Designing a minibinder for a bacterial DUF559 domain-containing protein

Target, a DUF559 domain-containing protein: MGIGVARKFRQTSTIPEVKLWQYLRNRRFMWLKFRRQFLVGPYVVDFVCLSHKLVIELDGGQHADQLDYDNQRTEYLENLGFRVLRFWNTDVFSQFDALLEQIRQYIDI

Starting binder: MELELTADVGKYIATAEVEDFGGDPWVIYYAIYKSDEDKDTQGGIAIPLSQISEEQARKLFEEFKAEVEALQ

Backbone model:
């Protein structure tokens, strides 16, 4: 069950994930604690803020295209009270300020 | 449950602790590079406290340490 936790984390970092992490890490975004590449139950999430029950996912990877897996994963997280915000990888490059504002507006509400 | 486990695992310090988010406690496992001044975590595990016993949490910490050791 927990095997490969660290291996999975190291194998899944993409350029857009690295860029977004630079803005989320070390409480740089709204003084909130984000964690990246965290296993929540059986699912690894890109970014999570536990205090606000927020998962942020960057989509565009091949593993994100499996419909049954994605539905089961989202249902699990939502049953625990999380809201999942999904952005395209391209949004990180072409719409980054808007992406950050969307996250901010969710948290402020 | 009170849980605060730490271990020196090569280049990392592995930790398991309970963190309470306004009445929503979780057991959190993470590893920090010893030389990382910003203390950024390098992944981890988060489990609701209601879903894990103390014995299960301690056993998972031993498994987590083994995974951190394998990163060396």
């Amino acid at each position: 069950m927990g095997i490969g936790v660290a291996r999975k984390f190291r194998q899944t970092s993409t350029i857009p994930e690295v860029k977004l992490w630079q803005y989320l890490r070390n409480r740089r975004f709204m003084w909130l604690k984000f964690r990246r590449q965290f296993l929540v139950g059986p699912y690894v999430v890109d970014f999570v803020c536990l205090s606000h029950k927020l998962v942020i996912e960057l989509d565009g990877g091949q593993h994100a295209d499996q419909l049954d897996y994605d539905n089961q994963r989202t249902e699990y997280l939502e049953n625990l009270g999380f809201r999942v915000l999904r952005f395209w990888n391209t949004d990180v490059f072409s719409q980054f300020d808007a992406l950050l504002e969307q996250i901010r507006q969710y948290i402020d509400i | 449950m009170e849980l605060e486990l730490t271990a020196d695992v090569g280049k990392y310090i592995a930790t398991a602790e309970v963190e309470d988010f306004g009445g929503d406690p979780w057991v959190i496992y993470y590893a920090i590079y010893k030389s990382d001044e910003d203390k950024d975590t390098q992944g981890g595990i988060a489990i609701p406290l209601s879903q894990i016993s103390e014995e299960q949490a301690r056993k998972l910490f031993e498994e987590f340490k083994a995974e951190v050791e394998a990163l060396q």

All structures and outcomes here are computed rather than measured, so the predicted effects on binding may be mistaken.

Problem: What happens when binder aspartate 40 is swapped to glutamine and glycine 43 to tyrosine?

Solution: The candidate ranks worse than the starting binder, which remains the working design. Both positions lie in a loop. Gln40 gives up a salt bridge with target Arg25 and hydrogen-bonds to the backbone of target Asn26 instead. Tyr43 packs against target Phe9 and Gln37, but binder Ile28 loses target Leu50. The new contacts apparently do not repay these losses.

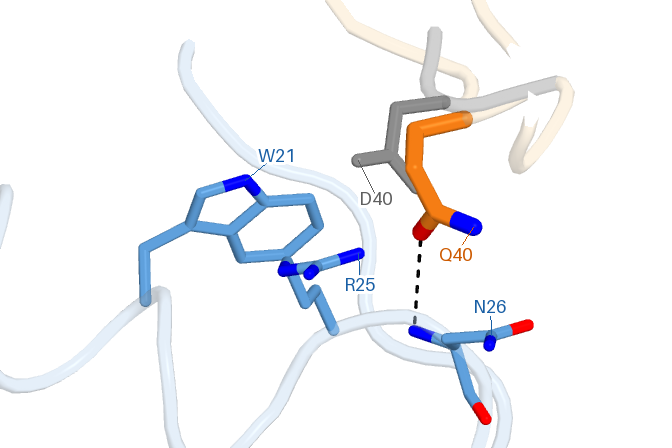
Aspartate 40 to glutamine near target Trp21, Arg25 and Asn26, with the old side chain gray, the new one orange and target residues blue. In every panel, a dashed line is a polar contact in that particular model; the text goes by what most predictions agree on, which may be fewer bonds.

Problem: What about isoleucine 28 to leucine with aspartate 40 to glycine?

Solution: This pair also ranks worse. From its strand, binder Ile28 covers target Phe38 and Leu50, whereas the differently branched leucine reaches only Leu50. Gly40 has no side chain to pair with target Arg25. Either loss could be responsible.

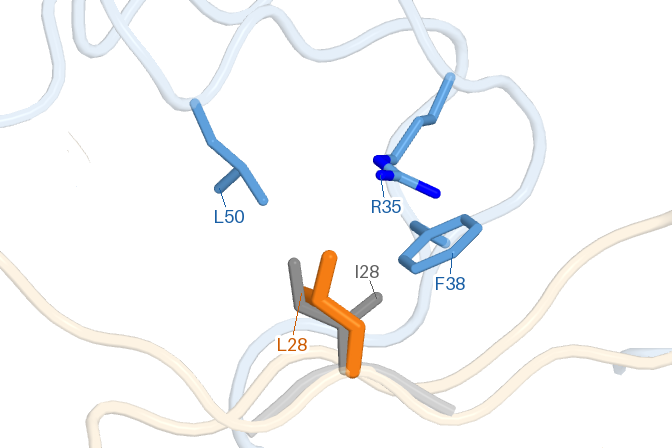
Isoleucine 28 to leucine beside target Arg35, Phe38 and Leu50.

Problem: How does the binder fare with aspartate 24 to leucine and isoleucine 28 to alanine?

Solution: It ranks far worse, and no reliable complex is predicted. Leucine cannot replace the salt bridge from the binder's loop residue Asp24 to target Lys53, and alanine is probably too short to cover target Phe38 and Leu50.

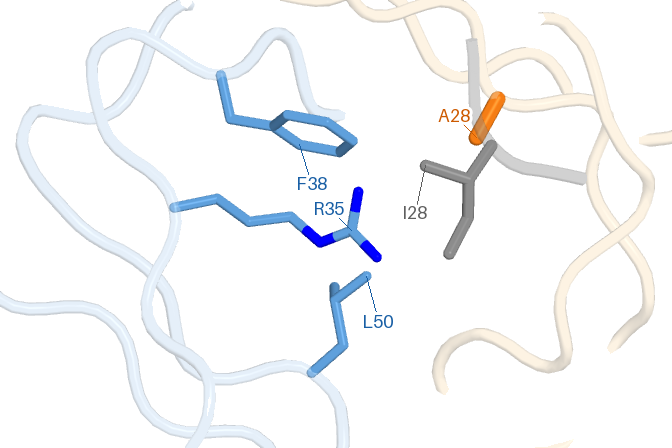
Isoleucine 28 to alanine beside target Arg35, Phe38 and Leu50.

Problem: What follows from alanine 31 to lysine and leucine 71 to isoleucine?

Solution: The candidate ranks better and becomes the working design, carrying both swaps forward. Binder position 31, in a strand, has no lasting target contact before or after. In the helix, Ile71 just grazes target Arg10, while binder Ile45 loses target Val5. These contacts do not explain the gain.

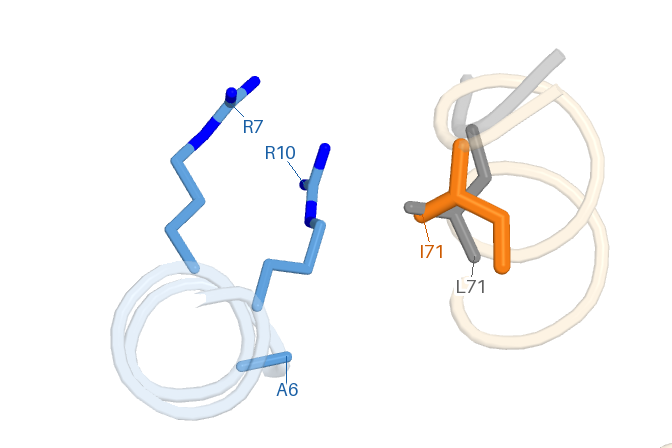
Leucine 71 to isoleucine near target Ala6, Arg7 and Arg10.

Problem: Where do glutamate 67 to phenylalanine and isoleucine 71 to phenylalanine leave the design?

Solution: It ranks far worse, with no trustworthy placement on the target. In the working design, binder Glu67 rests against target Ala6 and Phe9, and Ile71 is one helical turn away. Two rigid rings may crowd this face of the helix.

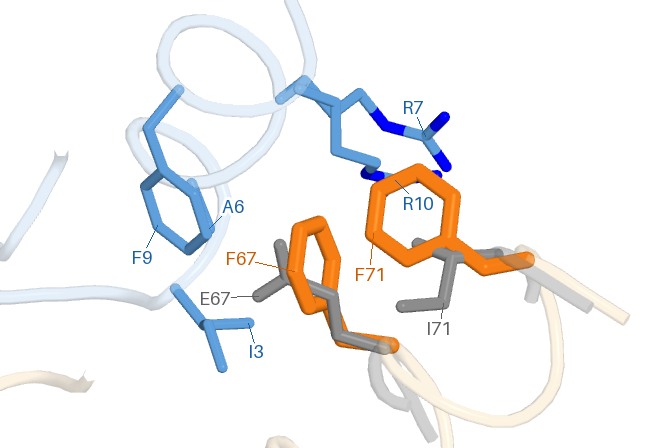
Glutamate 67 and isoleucine 71 to phenylalanine, overlaid on the earlier pose near target Ala6, Phe9 and Arg10.

Problem: What is the effect of isoleucine 28 to methionine with aspartate 40 to asparagine?

Solution: The result ranks far worse. Binder Met28 keeps target Phe38 and Leu50 and adds Arg35. Binder Asp40 lies against target Trp21 in the working design; asparagine keeps that contact and bonds to the backbone of target Asn26. However, binder Trp26 and Ala46 both lose target Leu50, so disturbed hydrophobic packing may outweigh the additions.

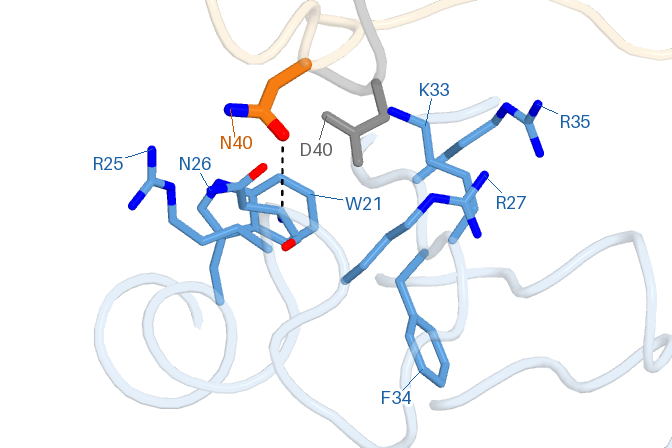
Aspartate 40 to asparagine near target Trp21, Arg25 and Asn26.

Problem: How do glutamine 42 to tyrosine and proline 48 to tyrosine turn out?

Solution: Together they rank far worse, leaving the binding pose uncertain. The binder's loop residue Gln42 hydrogen-bonds to target Arg36, and its strand residue Pro48 sits against target Leu80. Large rings may suit neither that bond's geometry nor the space proline occupies.

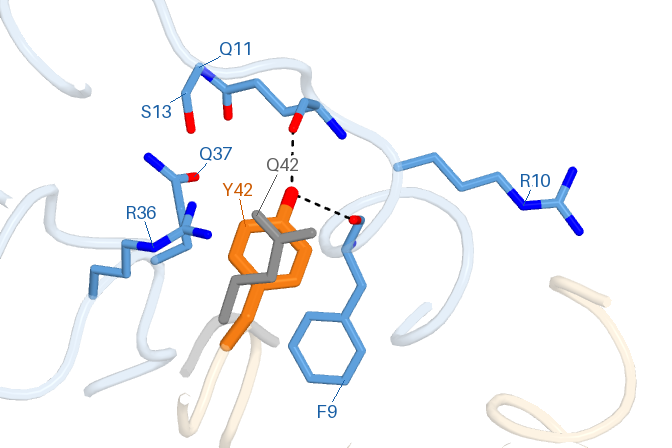
Glutamine 42 to tyrosine near target Arg10, Arg36 and Gln37.

Problem: What comes of glutamine 42 to methionine and glycine 43 to alanine?

Solution: The candidate ranks worse. Nonpolar Met42 loses the hydrogen bond to target Arg36. Ala43 touches target Phe9 and Gln37 but lacks glycine's backbone bond to Gln37. Although binder Ile45 regains target Val5, trading hydrogen bonds for packing seems a poor exchange in this loop.

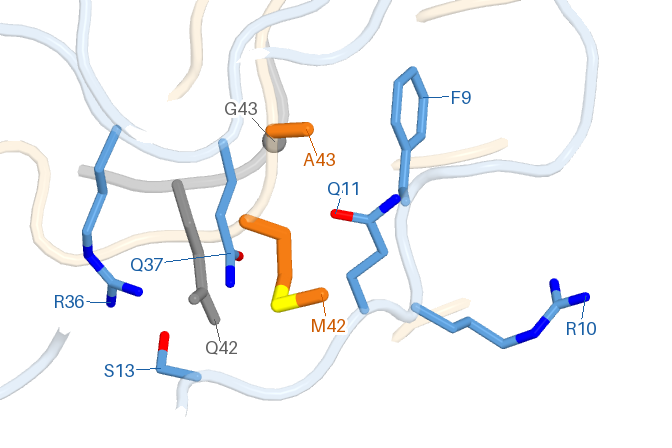
Glycine 43 to alanine and glutamine 42 to methionine near target Phe9, Arg36 and Gln37.

Problem: What if glycine 44 changes to valine and glutamate 67 to methionine?

Solution: The design ranks far worse and has no dependable pose. Binder Gly44 forms a backbone hydrogen bond with target Leu39, a close approach that a branched side chain could obstruct. Methionine also removes the charge from the helix position facing target Ala6 and Phe9, so the cause is unresolved.

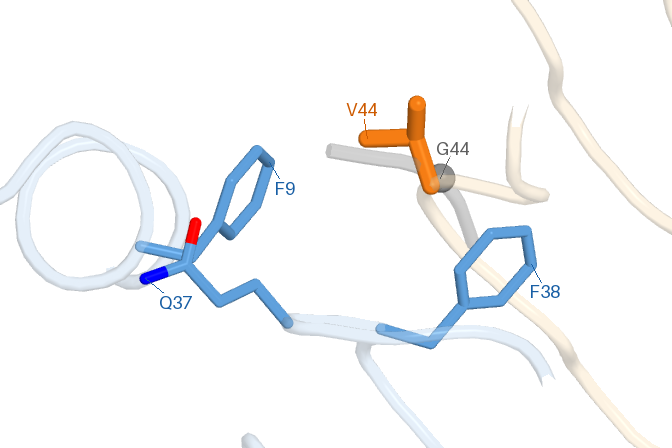
Glycine 44 to valine, overlaid on the earlier pose near target Phe9, Gln37 and Phe38.

Problem: How does phenylalanine 21 to arginine perform alongside alanine 46 to valine?

Solution: This combination ranks far worse. The binder's loop residue Phe21 packs against target Leu50 and Ser51; arginine abandons both and brings a positive charge near target Arg27, which probably repels it. Val46 keeps target Phe38, Leu50 and the backbone bond to Leu39, but loses the bond to Gly41. Binder Trp26 and Pro48 also lose target Val40 and Leu80, respectively.

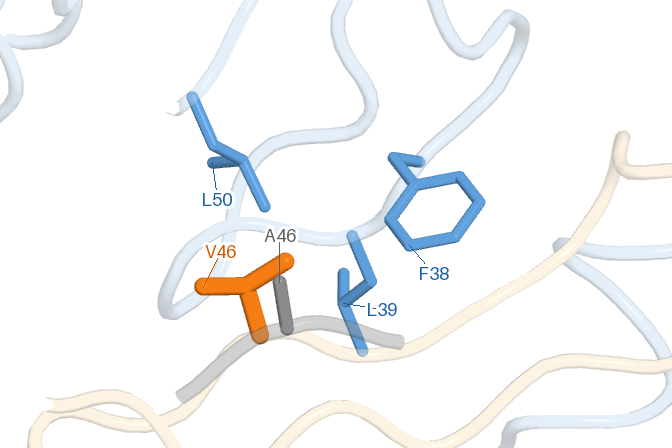
Alanine 46 to valine beside target Phe38, Leu39 and Leu50.

Problem: What do phenylalanine 64 to isoleucine and glutamate 67 to phenylalanine do?

Solution: The candidate ranks far worse, and the prediction cannot place it with confidence. Binder Phe64 has no steady target contact at this stage, though it may support the helix. Phe67 again replaces the glutamate beside target Ala6 and Phe9, making it a recurring suspect.

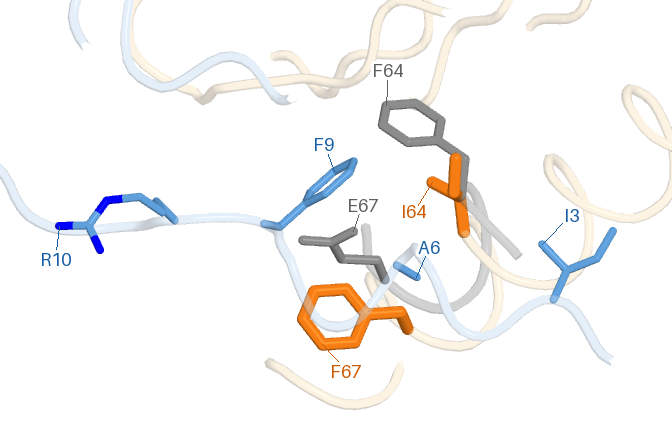
Glutamate 67 to phenylalanine and phenylalanine 64 to isoleucine near target Ile3, Ala6 and Phe9.

Problem: What results from alanine 46 to glycine with isoleucine 71 to arginine?

Solution: The ranking is about level, and the working design stays. Binder Gly46 keeps the backbone bonds to target Leu39 and Gly41 but no longer packs against Phe38 and Leu50, and binder Ile28 loses Leu50 too. Arg71 reaches target Phe9 and bonds to its backbone. Gains and losses may cancel.

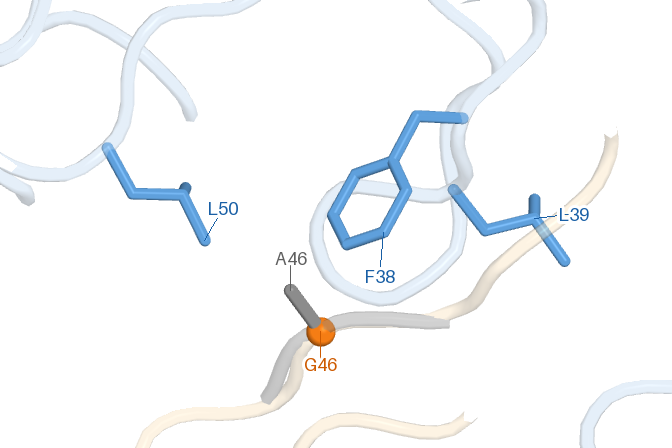
Alanine 46 to glycine beside target Phe38, Leu39 and Leu50.

Problem: What happens with aspartate 24 to glutamine and aspartate 40 to tryptophan?

Solution: No convincing complex emerges from this candidate, which ranks far worse. Glutamine is polar but lacks the charge that pairs binder Asp24 with target Lys53. Tryptophan adds considerable bulk beside target Trp21. Either could unsettle the interface.

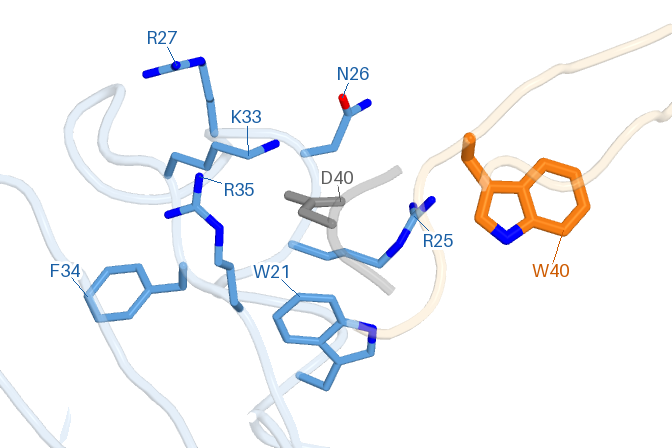
Aspartate 40 to tryptophan, overlaid on the earlier pose near target Trp21, Arg25 and Asn26.

Problem: How does the design respond to aspartate 40 to leucine and glutamate 63 to isoleucine?

Solution: It ranks far worse. Binder Leu40 lies against target Arg25 instead of Trp21, and Ile63 loses the helix's faint contact with target Gly2 and Ile3. Such small changes hardly explain the drop, though removing two acids may matter against an arginine-rich surface.

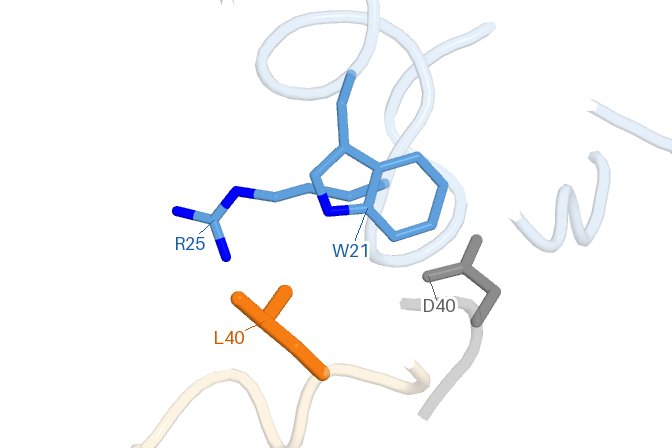
Aspartate 40 to leucine near target Trp21 and Arg25, with the old binder overlaid on the new pose.

Problem: Where does isoleucine 45 to methionine with glutamine 51 to glutamate stand?

Solution: The pair ranks far worse, without a credible binding arrangement. Binder Ile45 packs against target Leu39, and methionine is more flexible and less inclined to form a strand. The binder's loop residue Gln51 touches and hydrogen-bonds to target Tyr76. Glutamate has a similar shape but adds charge and loses the amide donor, which may matter here.

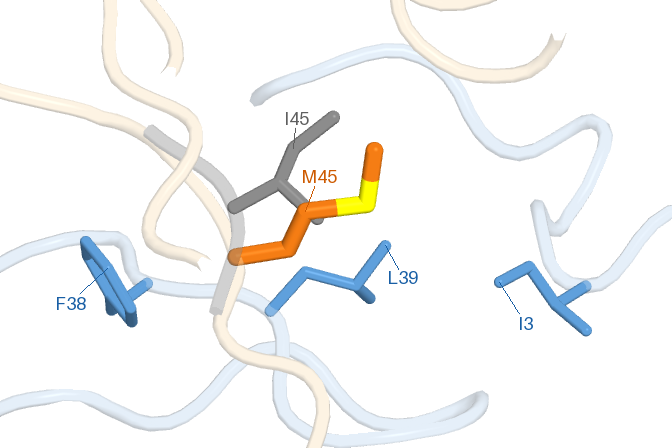
Isoleucine 45 to methionine near target Ile3, Phe38 and Leu39.

Problem: What is the outcome of glutamate 63 to aspartate and glutamate 67 to phenylalanine?

Solution: This candidate ranks far worse, its pose unresolved. Binder Glu63 only brushes target Gly2 and Ile3, and aspartate keeps its charge, though it favors helices less. Phe67 has now fared badly with three different partners, suggesting that a ring fits poorly beside target Ala6 and Phe9.

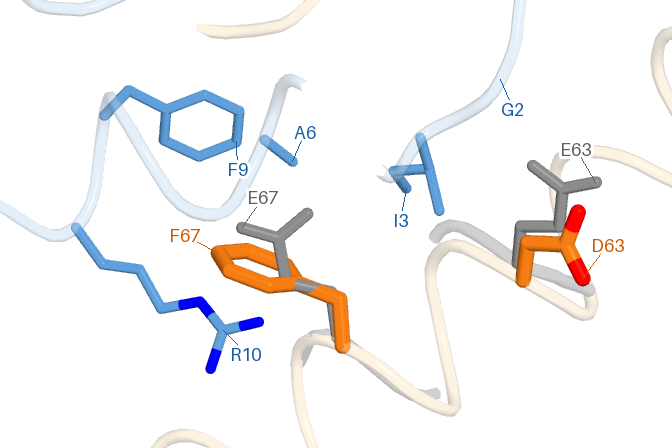
Glutamate 67 to phenylalanine and glutamate 63 to aspartate, overlaid on the earlier pose near target Gly2, Ile3, Ala6 and Phe9.

Problem: What about glutamine 42 to methionine with alanine 46 to serine?

Solution: The design ranks far worse, and the binder shifts on the target. Met42 exchanges the bond to target Arg36 for contact with Arg10. Ser46 bonds to the backbones of target Ala6 and Gly41, leaving Phe38, Leu39 and Leu50. Binder Trp26 and Ile45 lose target Leu50 and Leu39, respectively. A hydroxyl at this hydrophobic spot may favor a different alignment.

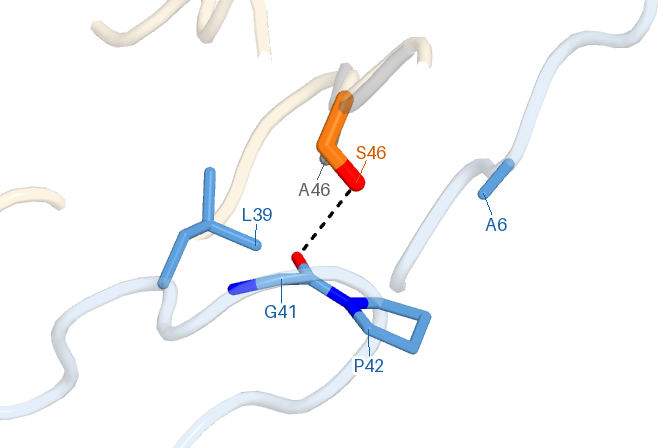
Alanine 46 to serine near target Ala6, Leu39 and Gly41, with the old binder overlaid on the new pose.

Problem: How do lysine 34 to proline and glutamine 56 to glutamate affect the design?

Solution: The candidate ranks better, and both swaps enter the working design. Neither binder position, 34 in a loop or 56 in the helix, holds a target contact before or after. Binder Thr41 now packs against target Trp21, Lys33 and Arg35, while Asp40 leaves Trp21. The benefit is probably indirect: proline may shape the loop, and a more negative binder may suit this basic surface.

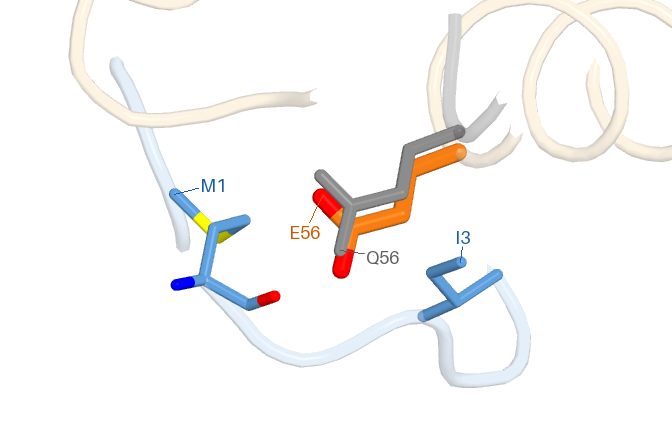
Glutamine 56 to glutamate, shown with target Met1 and Ile3.

Problem: What follows from aspartate 24 to tyrosine and isoleucine 28 to tyrosine?

Solution: The result ranks far worse, with no secure position on the target. Tyr24 cannot form the salt bridge to target Lys53, and Tyr28 may be too large for the space against target Phe38 and Leu50.

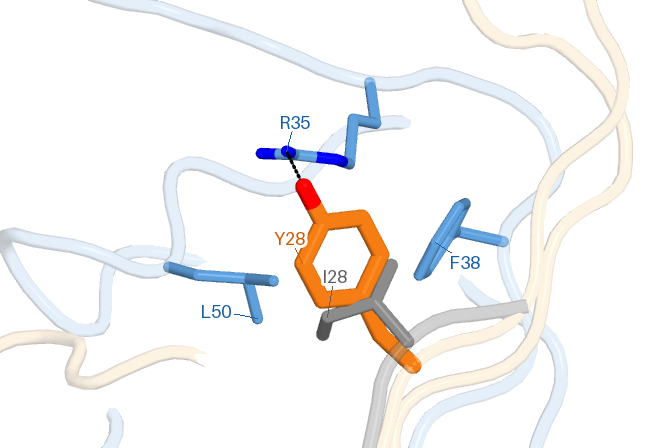
Isoleucine 28 to tyrosine beside target Arg35, Phe38 and Leu50.

The best design overall carries alanine 31 to lysine, lysine 34 to proline, glutamine 56 to glutamate and leucine 71 to isoleucine. It ranks far better than the start, with a confidently predicted interface.

Final binder: MELELTADVGKYIATAEVEDFGGDPWVIYYKIYPSDEDKDTQGGIAIPLSQISEEEARKLFEEFKAEVEAIQ

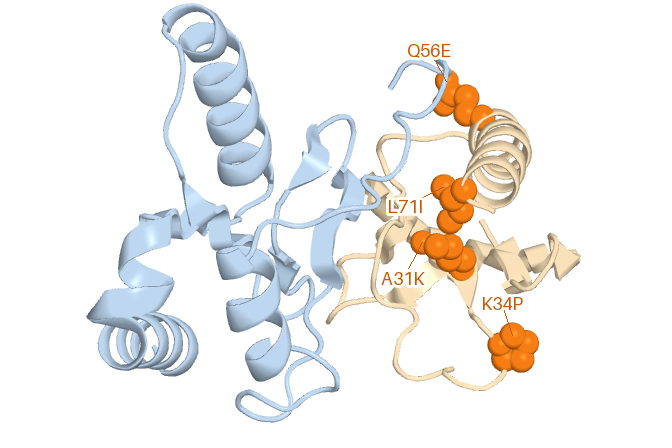
The final complex, with the target pale blue, the binder pale orange and side chains that differ from the start as orange spheres.

What does this target want from a binder? Every swap came in a pair, so individual preferences are inferred. The predictions favor hydrophobic cover for the target's Phe38, Val40, Leu50, Leu80 and Phe82, supplied by binder Phe21, Trp26, Ile28, Ala46 and Pro48. Isoleucine appears to suit position 28, and a small side chain without a hydroxyl position 46.

They also favor backbone pairing between binder residues 41 to 46 and target residues 36 to 41, with glycines at binder positions 43 and 44 and Ile45 against target Leu39. Around this, binder acids Glu19 and Asp24 meet target Arg35 and Lys53, binder Gln42 and Gln51 bond to target Arg36 and Tyr76, and binder Thr41 rests on target Trp21. The helix meets target Phe9 through binder Phe64 and Glu67.

The predictions disfavor candidates that remove the acids at binder positions 24, 40 or 67, put a positive charge at 21, or add bulky rings at 28, 42, 48 or 67. Both gains come from positions with little or no target contact, which favors keeping the central contacts and adjusting the binder around them.